Interviewer: The target is thioredoxin, from an Armatimonadota bacterium, with this sequence: MAVPKNPQSRVTAVKNISSSAKSVKKTKPAAQAKLPKLVDLGAEKCMPCKMMVPVLEELRKEYKGKLEVVFIDVWKDRDAGEKYKIRAIPTQIFYDKNGKELARHEGYIPKEDIIKIFKEKGVEL
The starting antibody Fv, numbered sequentially along each chain, is: VH: QVQLVESGAEVKKPGSSVKVSCKASGGSFSSYLFSWVRQAPGQGPEWMGGIYPKSGTAKYAPKFQGRVTITADDFAGTVYMELSSLRSEDTAMYYCAKADLGLTHLYIDVWGKGTTVTVSS VL: QSVLTQPPSVSAAPGQKVTISCSGSSSNIDYFGASWYQQLPGTAPKLLIYDDNKRPSGIPDRFSGSKSGTSATLGITGLQTGDEADYYCGTFDTSPGSQWVFGGGTKLTVL
Everything discussed here, structures and outcomes alike, is computed; no assay has measured any of it.

Interviewer: The first design carries three heavy-chain edits, T57I+G102S+L106M. How does it look for binding?

Designer: T57, in CDR-H2, packs against the target's P110 and E112 and hydrogen-bonds to its D113. In CDR-H3, G102 only grazes M47 and P48, while L106 packs on M47 and M51. The outlook is poor: predicted binding deteriorates by a large margin, and the starting design stays the incumbent. The model finds no placement it trusts, so there are no new contacts to read. Isoleucine cannot replace threonine's side-chain hydrogen bond, which may contribute, but three edits arrive together and none can be singled out.

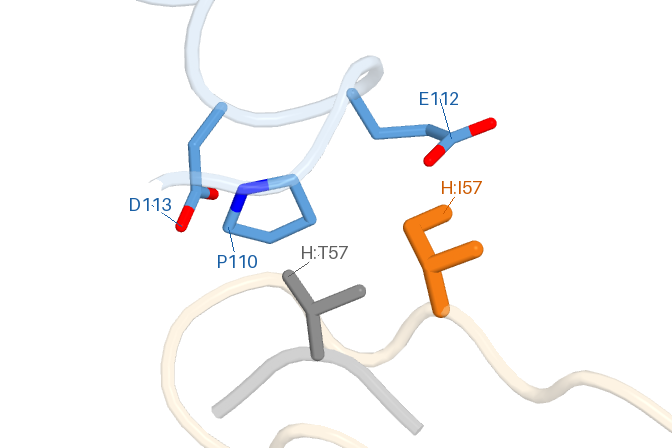
Heavy-chain T57I, with the old side chain in gray, the new one in orange and the target's P110, E112 and D113 in blue. Each close-up shows one of several predicted models, with close polar atoms joined by dashes; the text goes by what most predictions agree on, which may be fewer bonds.

Interviewer: Next is a single edit, heavy-chain A99G. Would swapping the incumbent for it improve the predicted hit?

Designer: A99 sits in CDR-H3 and has no steady contact with the target. No, it's a setback, and a large one by prediction; the incumbent stays. The modelled complex is no longer reliable. Contacts can't explain this, since there were none to lose. Glycine is more flexible than alanine, so a looser loop is one possible inference.

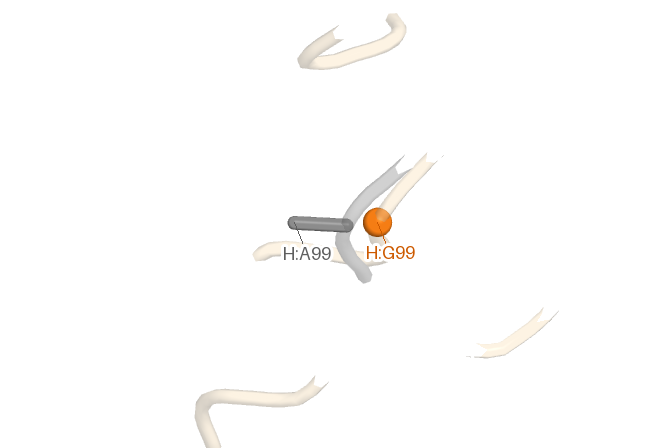
Heavy-chain A99G, laid onto the earlier design's pose, with no target residue close enough to be drawn.

Interviewer: Comment on whether heavy-chain T104I favours or disfavours binding to the target.

Designer: T104, also in CDR-H3, makes only slight contact with the target's M47. The edit is predicted to disfavour binding strongly, so the incumbent is unchanged. The model can't place this design with confidence. Isoleucine trades a polar side chain for a bulkier greasy one, which may not suit this spot, though so light a contact explains little.

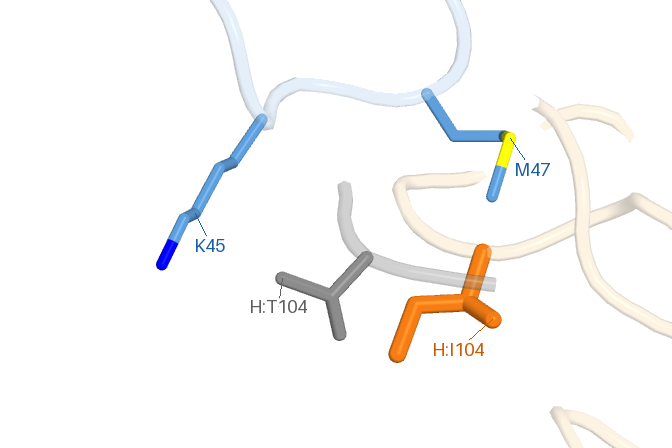
Heavy-chain T104I, laid onto the earlier design's pose, with the target's K45 and M47.

Interviewer: Up, down or flat: how does heavy-chain L106K affect binding?

Designer: L106 packs its greasy side chain on the target's M47 and M51. Down, according to the prediction, though less steeply than the designs so far. The incumbent holds. No dependable pose emerges, but the likely reason is simple: lysine puts a positive charge where leucine had hydrophobic neighbours.

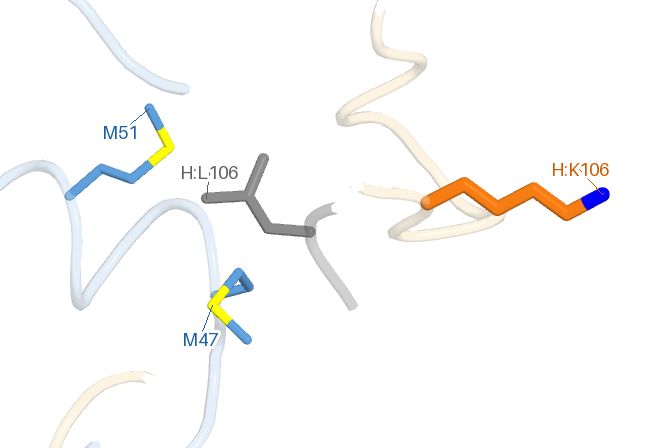
Heavy-chain L106K, laid onto the earlier design's pose, with the target's M47 and M51.

Interviewer: Now three heavy-chain edits at once, S55T+T57D+L103D. Is the binder improved?

Designer: In CDR-H2, S55 hydrogen-bonds to the target's D113, and T57 does the same while packing on P110 and E112. In CDR-H3, L103 packs on C46 and shares a backbone-to-backbone hydrogen bond with M47. It appears not; predicted binding worsens greatly, and the incumbent remains. The interface can't be modelled reliably. One inference is that D57 brings negative charge towards the acidic D113 and E112, but the edits can't be separated.

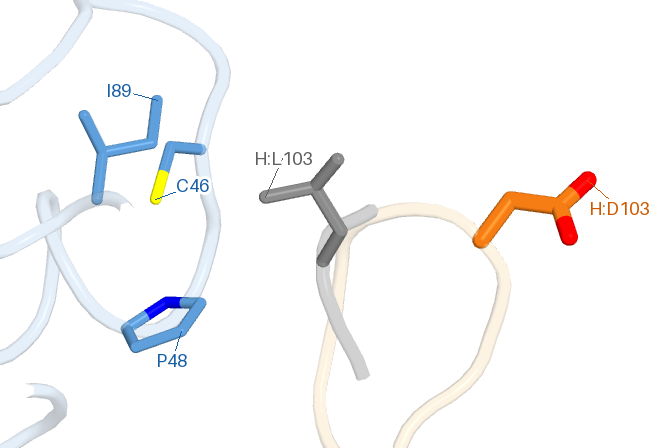
Heavy-chain L103D, laid onto the earlier design's pose, with the target's C46, P48 and I89.

Interviewer: Say we engineer heavy-chain T57L+light-chain F92W into the binder. Gain, loss, or no real change?

Designer: T57 has the contacts just described, with P110, E112 and D113. Light-chain F92, in CDR-L3, packs on the target's M51. The prediction is a heavy loss, and the incumbent stands. Again no trustworthy pose results. Leucine can pack but cannot keep threonine's side-chain hydrogen bond; whether that or the larger tryptophan matters more is unresolved.

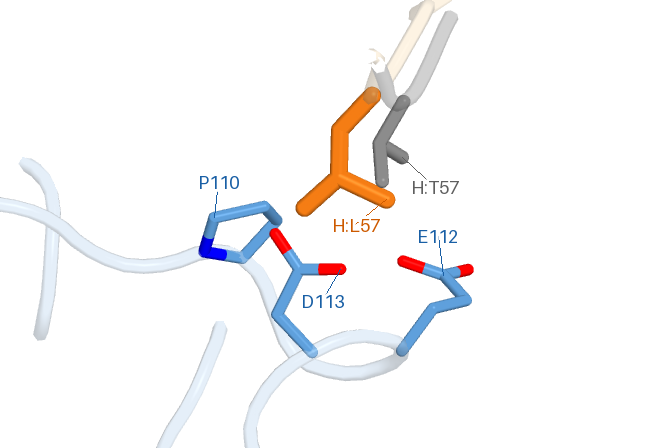
Heavy-chain T57L, laid onto the earlier design's pose, with the target's P110, E112 and D113.

Interviewer: Heavy-chain S55D comes alone. How does it look for binding?

Designer: S55 hydrogen-bonds to the target's D113. Poor: binding is predicted to deteriorate sharply, so the incumbent is kept. The model offers no confident arrangement. Here the edit is isolated, and the probable reason is charge: aspartate sets a second negative group near D113, where serine was neutral.

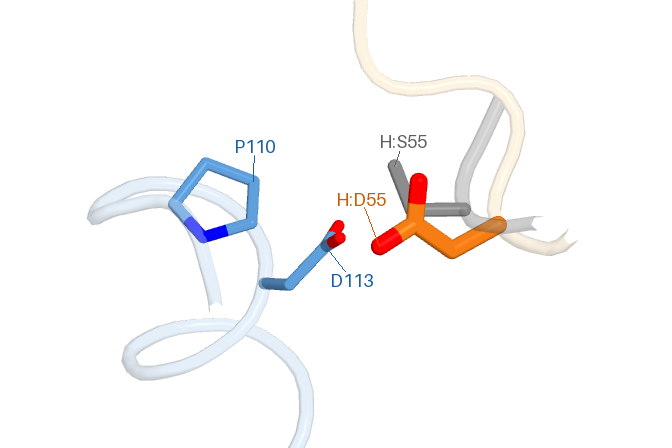
Heavy-chain S55D, laid onto the earlier design's pose, with the target's P110 and D113.

Interviewer: Would swapping the incumbent for light-chain F92Y improve the predicted hit?

Designer: F92 packs on the target's M51. Yes, an improvement by prediction, and F92Y becomes the new incumbent. Y92 still packs on M51, so the listed contacts don't account for the gain. Tyrosine keeps the aromatic ring and adds a polar hydroxyl, which may be better tolerated at the edge of a mixed surface.

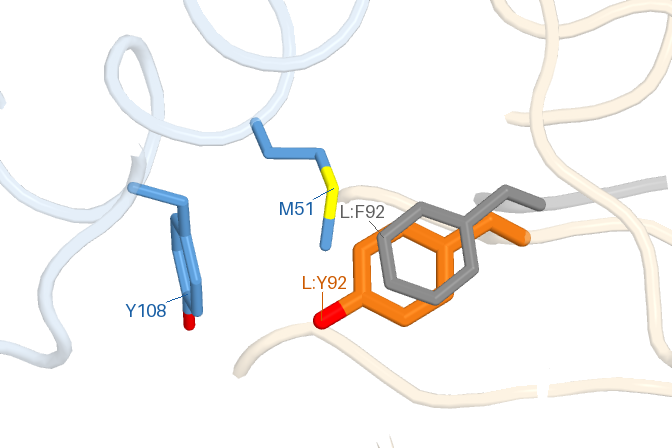
Light-chain F92Y, with the target's M51 and Y108.

Interviewer: On that new incumbent, does heavy-chain H105Y favour or disfavour binding?

Designer: H105, in CDR-H3, lightly touches the target's M47. Alone, the edit is predicted to disfavour binding by a wide margin, so the F92Y design remains the incumbent. The model loses its confident pose. Tyrosine is larger than histidine and may fit poorly in this loop as it stands, but the contacts don't settle it.

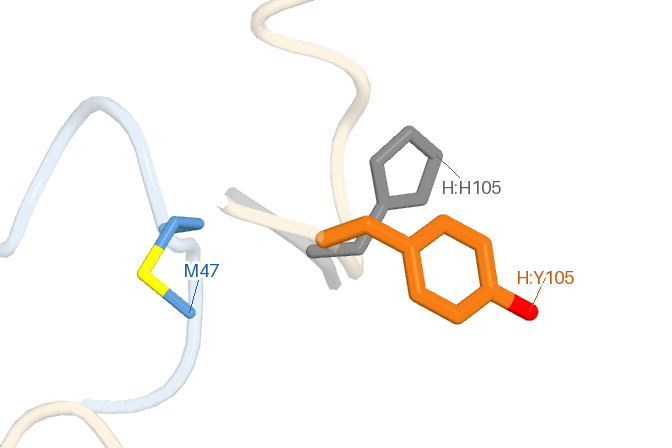
Heavy-chain H105Y, laid onto the earlier design's pose, with the target's M47.

Interviewer: Then three light-chain edits, Y31L+Y92F+T94I, the middle one restoring the starting residue. Up, down or flat?

Designer: Y31, in CDR-L1, packs on the target's K50 and hydrogen-bonds to it through its own backbone. Y92 packs on M51, and T94 on P54. Down, and far down, in the prediction; the incumbent is retained. No reliable interface is modelled. All three edits remove polar groups from the side chains, which may cost something here, but the blame can't be divided.

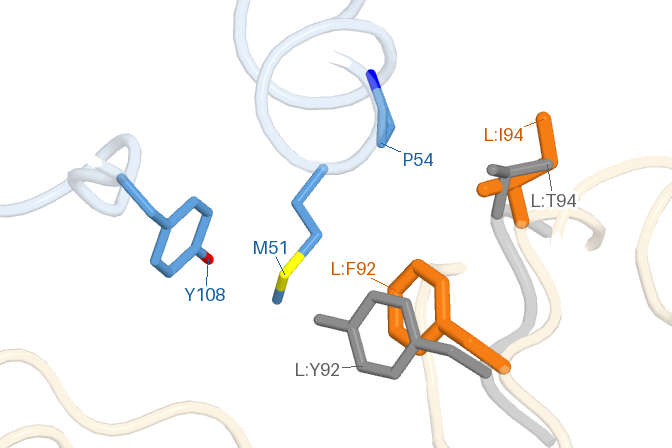
Light-chain Y92F and T94I, laid onto the earlier design's pose, with the target's M51, P54 and Y108.

Interviewer: Is the incumbent improved by heavy-chain T104S?

Designer: T104 makes only light contact with M47. It appears not; predicted binding worsens, and the incumbent stays. S104 brushes M47 and P48, but the pose shifts. Heavy-chain K59 gains a salt bridge with the target's E112, and L106 adds packing on P48 and Y108, while L101 gives up its packing on M47, P48 and M51. Losing that hydrophobic contact may outweigh the gains.

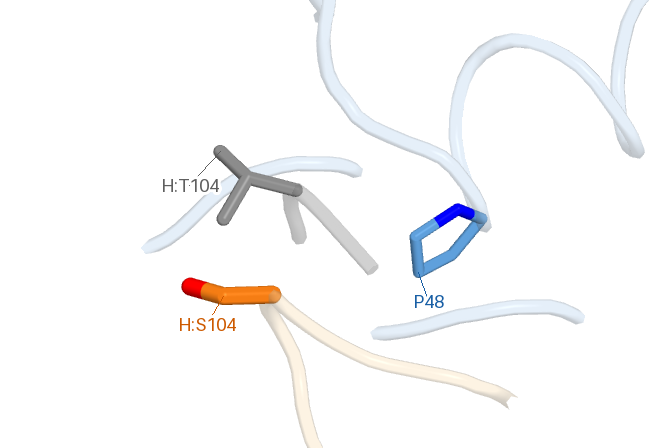
Heavy-chain T104S, with the old binder laid onto the new pose, and the target's P48.

Interviewer: Say we engineer heavy-chain Y52F+H105F with light-chain Y92F. Gain, loss, or no real change?

Designer: Y52, in CDR-H2, just grazes the target's Y108; H105 lightly touches M47; Y92 packs on M51. A loss is predicted, and the incumbent is unchanged. Yet there is new packing: F52 on Y108 and P110, F105 on M51 and Y108, with F92 still on M51. K59 again pairs with E112, and L101 again loses M47, P48 and M51. The added aromatic contact apparently doesn't compensate, though no one edit can be blamed.

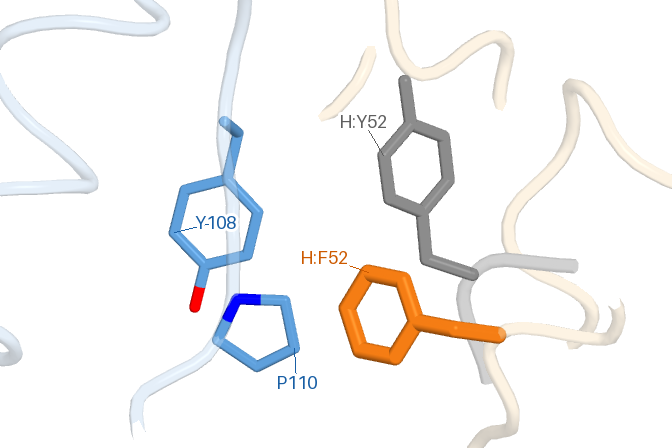
Heavy-chain Y52F, with the target's Y108 and P110.

Interviewer: Y52F returns, now paired with another heavy-chain edit: Y52F+T104D. How does it look for binding?

Designer: Y52 and T104 make only light contacts, with Y108 and M47 respectively. Promising: binding is predicted to improve, and this design becomes the incumbent. F52 and D104 touch the same residues just as lightly, so the contacts don't explain the gain, and the two edits can't be credited separately.

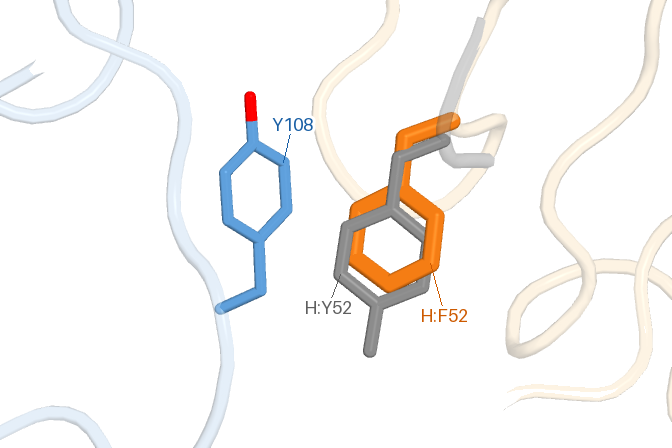
Heavy-chain Y52F, with the target's Y108.

Interviewer: Would swapping that incumbent for heavy-chain L103F+H105Y with light-chain Y31R improve the predicted hit?

Designer: L103 packs on C46 and shares a backbone hydrogen bond with M47. H105 lightly touches M47, and Y31 both packs on K50 and hydrogen-bonds to it through its backbone. No, a large setback in the prediction; the incumbent stays. F103 keeps its old contacts and adds I89, and Y105 still only grazes M47. R31 keeps the backbone bond but not the packing on K50, plausibly because both side chains are positively charged.

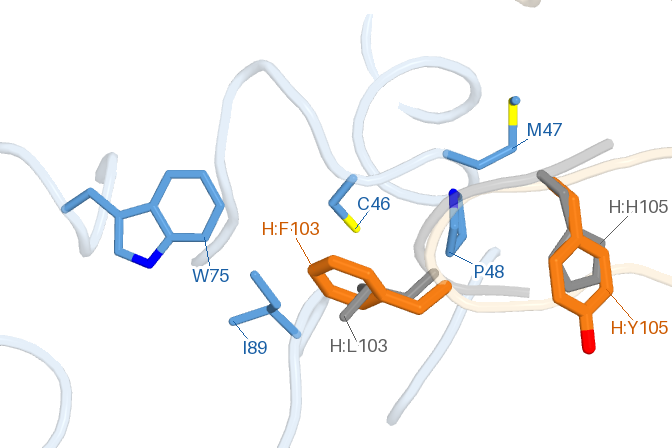
Heavy-chain L103F and H105Y, with the target's C46, M47, P48, W75 and I89.

Interviewer: Two of those edits come back with a new partner: heavy-chain H105Y+Y107G and light-chain Y31R. Does this favour or disfavour binding?

Designer: H105 and Y31 start from the contacts just given, and Y107, in CDR-H3, has no steady one. The prediction favours binding, and this becomes the incumbent. The pose shifts: Y105 packs on M47 and P48, and R31 forms a salt bridge with the target's E57. K59 pairs with E112. L101 drops M47 and P48 but gains packing and a backbone-to-backbone hydrogen bond with Y108, while L103 leaves C46. Opposite charges meeting at E57 probably help, though the three edits share the credit.

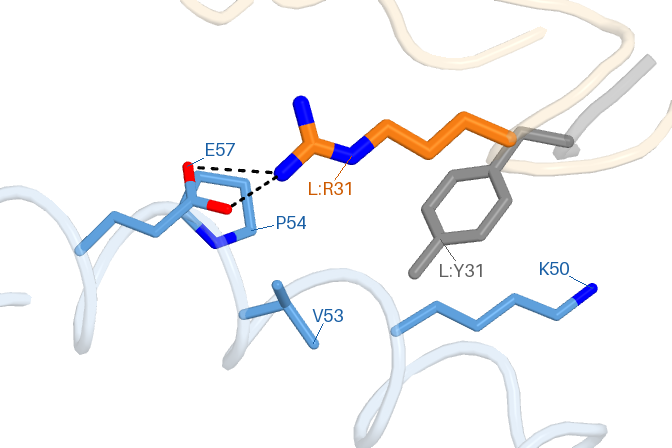
Light-chain Y31R, with the target's K50, V53, P54 and E57.

Interviewer: Up, down or flat: how does heavy-chain A99T+L103F affect binding?

Designer: A99 has no steady contact, and L103 now packs on the target's A88. Down, the prediction says, and the incumbent keeps its place. The pose is different: T99 packs on M47 and P48, while F103 packs on G81, I86, A88 and I89 and hydrogen-bonds to W75 through its backbone. More local packing evidently doesn't ensure a better overall prediction, and the contacts don't show why.

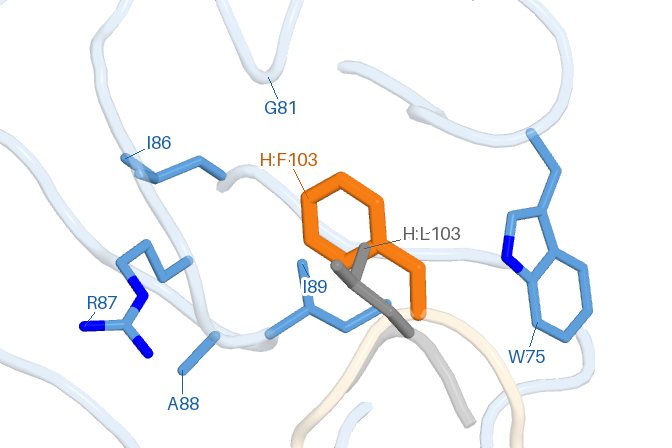
Heavy-chain L103F, with the old binder laid onto the new pose, and the target's W75, G81, I86, R87, A88 and I89.

Interviewer: That was the last design. Which is the best overall?

Designer: The one with heavy-chain Y52F+T104D+H105Y+Y107G and light-chain Y31R+F92Y. It is predicted to bind far better than the starting design, in a confidently modelled pose.
Its sequence is: VH: QVQLVESGAEVKKPGSSVKVSCKASGGSFSSYLFSWVRQAPGQGPEWMGGIFPKSGTAKYAPKFQGRVTITADDFAGTVYMELSSLRSEDTAMYYCAKADLGLDYLGIDVWGKGTTVTVSS VL: QSVLTQPPSVSAAPGQKVTISCSGSSSNIDRFGASWYQQLPGTAPKLLIYDDNKRPSGIPDRFSGSKSGTSATLGITGLQTGDEADYYCGTYDTSPGSQWVFGGGTKLTVL

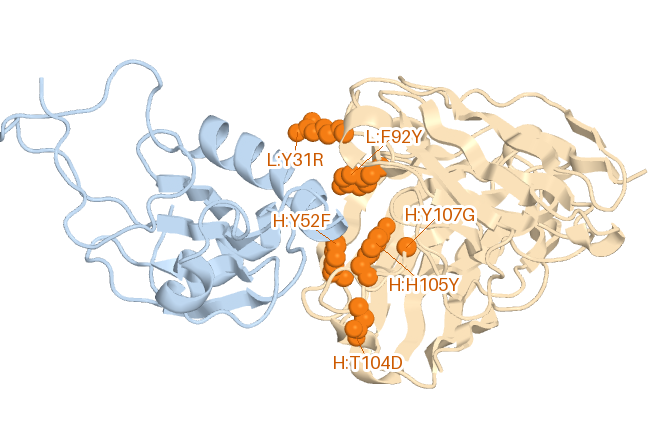
The whole final complex, target in pale blue and binder in pale orange, with the side chains that differ from the start shown as orange spheres.

Interviewer: So what does this target want from a binder?

Designer: The predictions favor small, neutral, polar residues in CDR-H2 facing the target's acidic D113 and E112. S55 and T57 fill that role, and S55D fails alone. Every replacement of T57 also fares badly, though always in company. K59 supplies the opposite charge to E112, but that salt bridge also appears in weaker designs, so it isn't sufficient.

Around M47, P48 and M51, the predictions favor hydrophobic and aromatic side chains: heavy-chain L101 and Y105, light-chain F32, Y92 and W100. At light-chain 92, tyrosine beats phenylalanine in a direct comparison. At heavy-chain 106, leucine is preferred to lysine. Y105 depends on its surroundings, doing badly alone and well alongside Y107G and R31. R31 looks useful when it reaches E57, but it is never tested alone.

As for what to avoid: extra negative charge near D113, a lysine at heavy-chain 106, and isoleucine or serine at 104, where aspartate does well alongside Y52F. Phenylalanine at 103 appears only in designs that lose ground, so leucine is the safer choice there. Even A99, which has no steady contact, tolerates glycine poorly, so a residue's distance from the target doesn't make it free to change.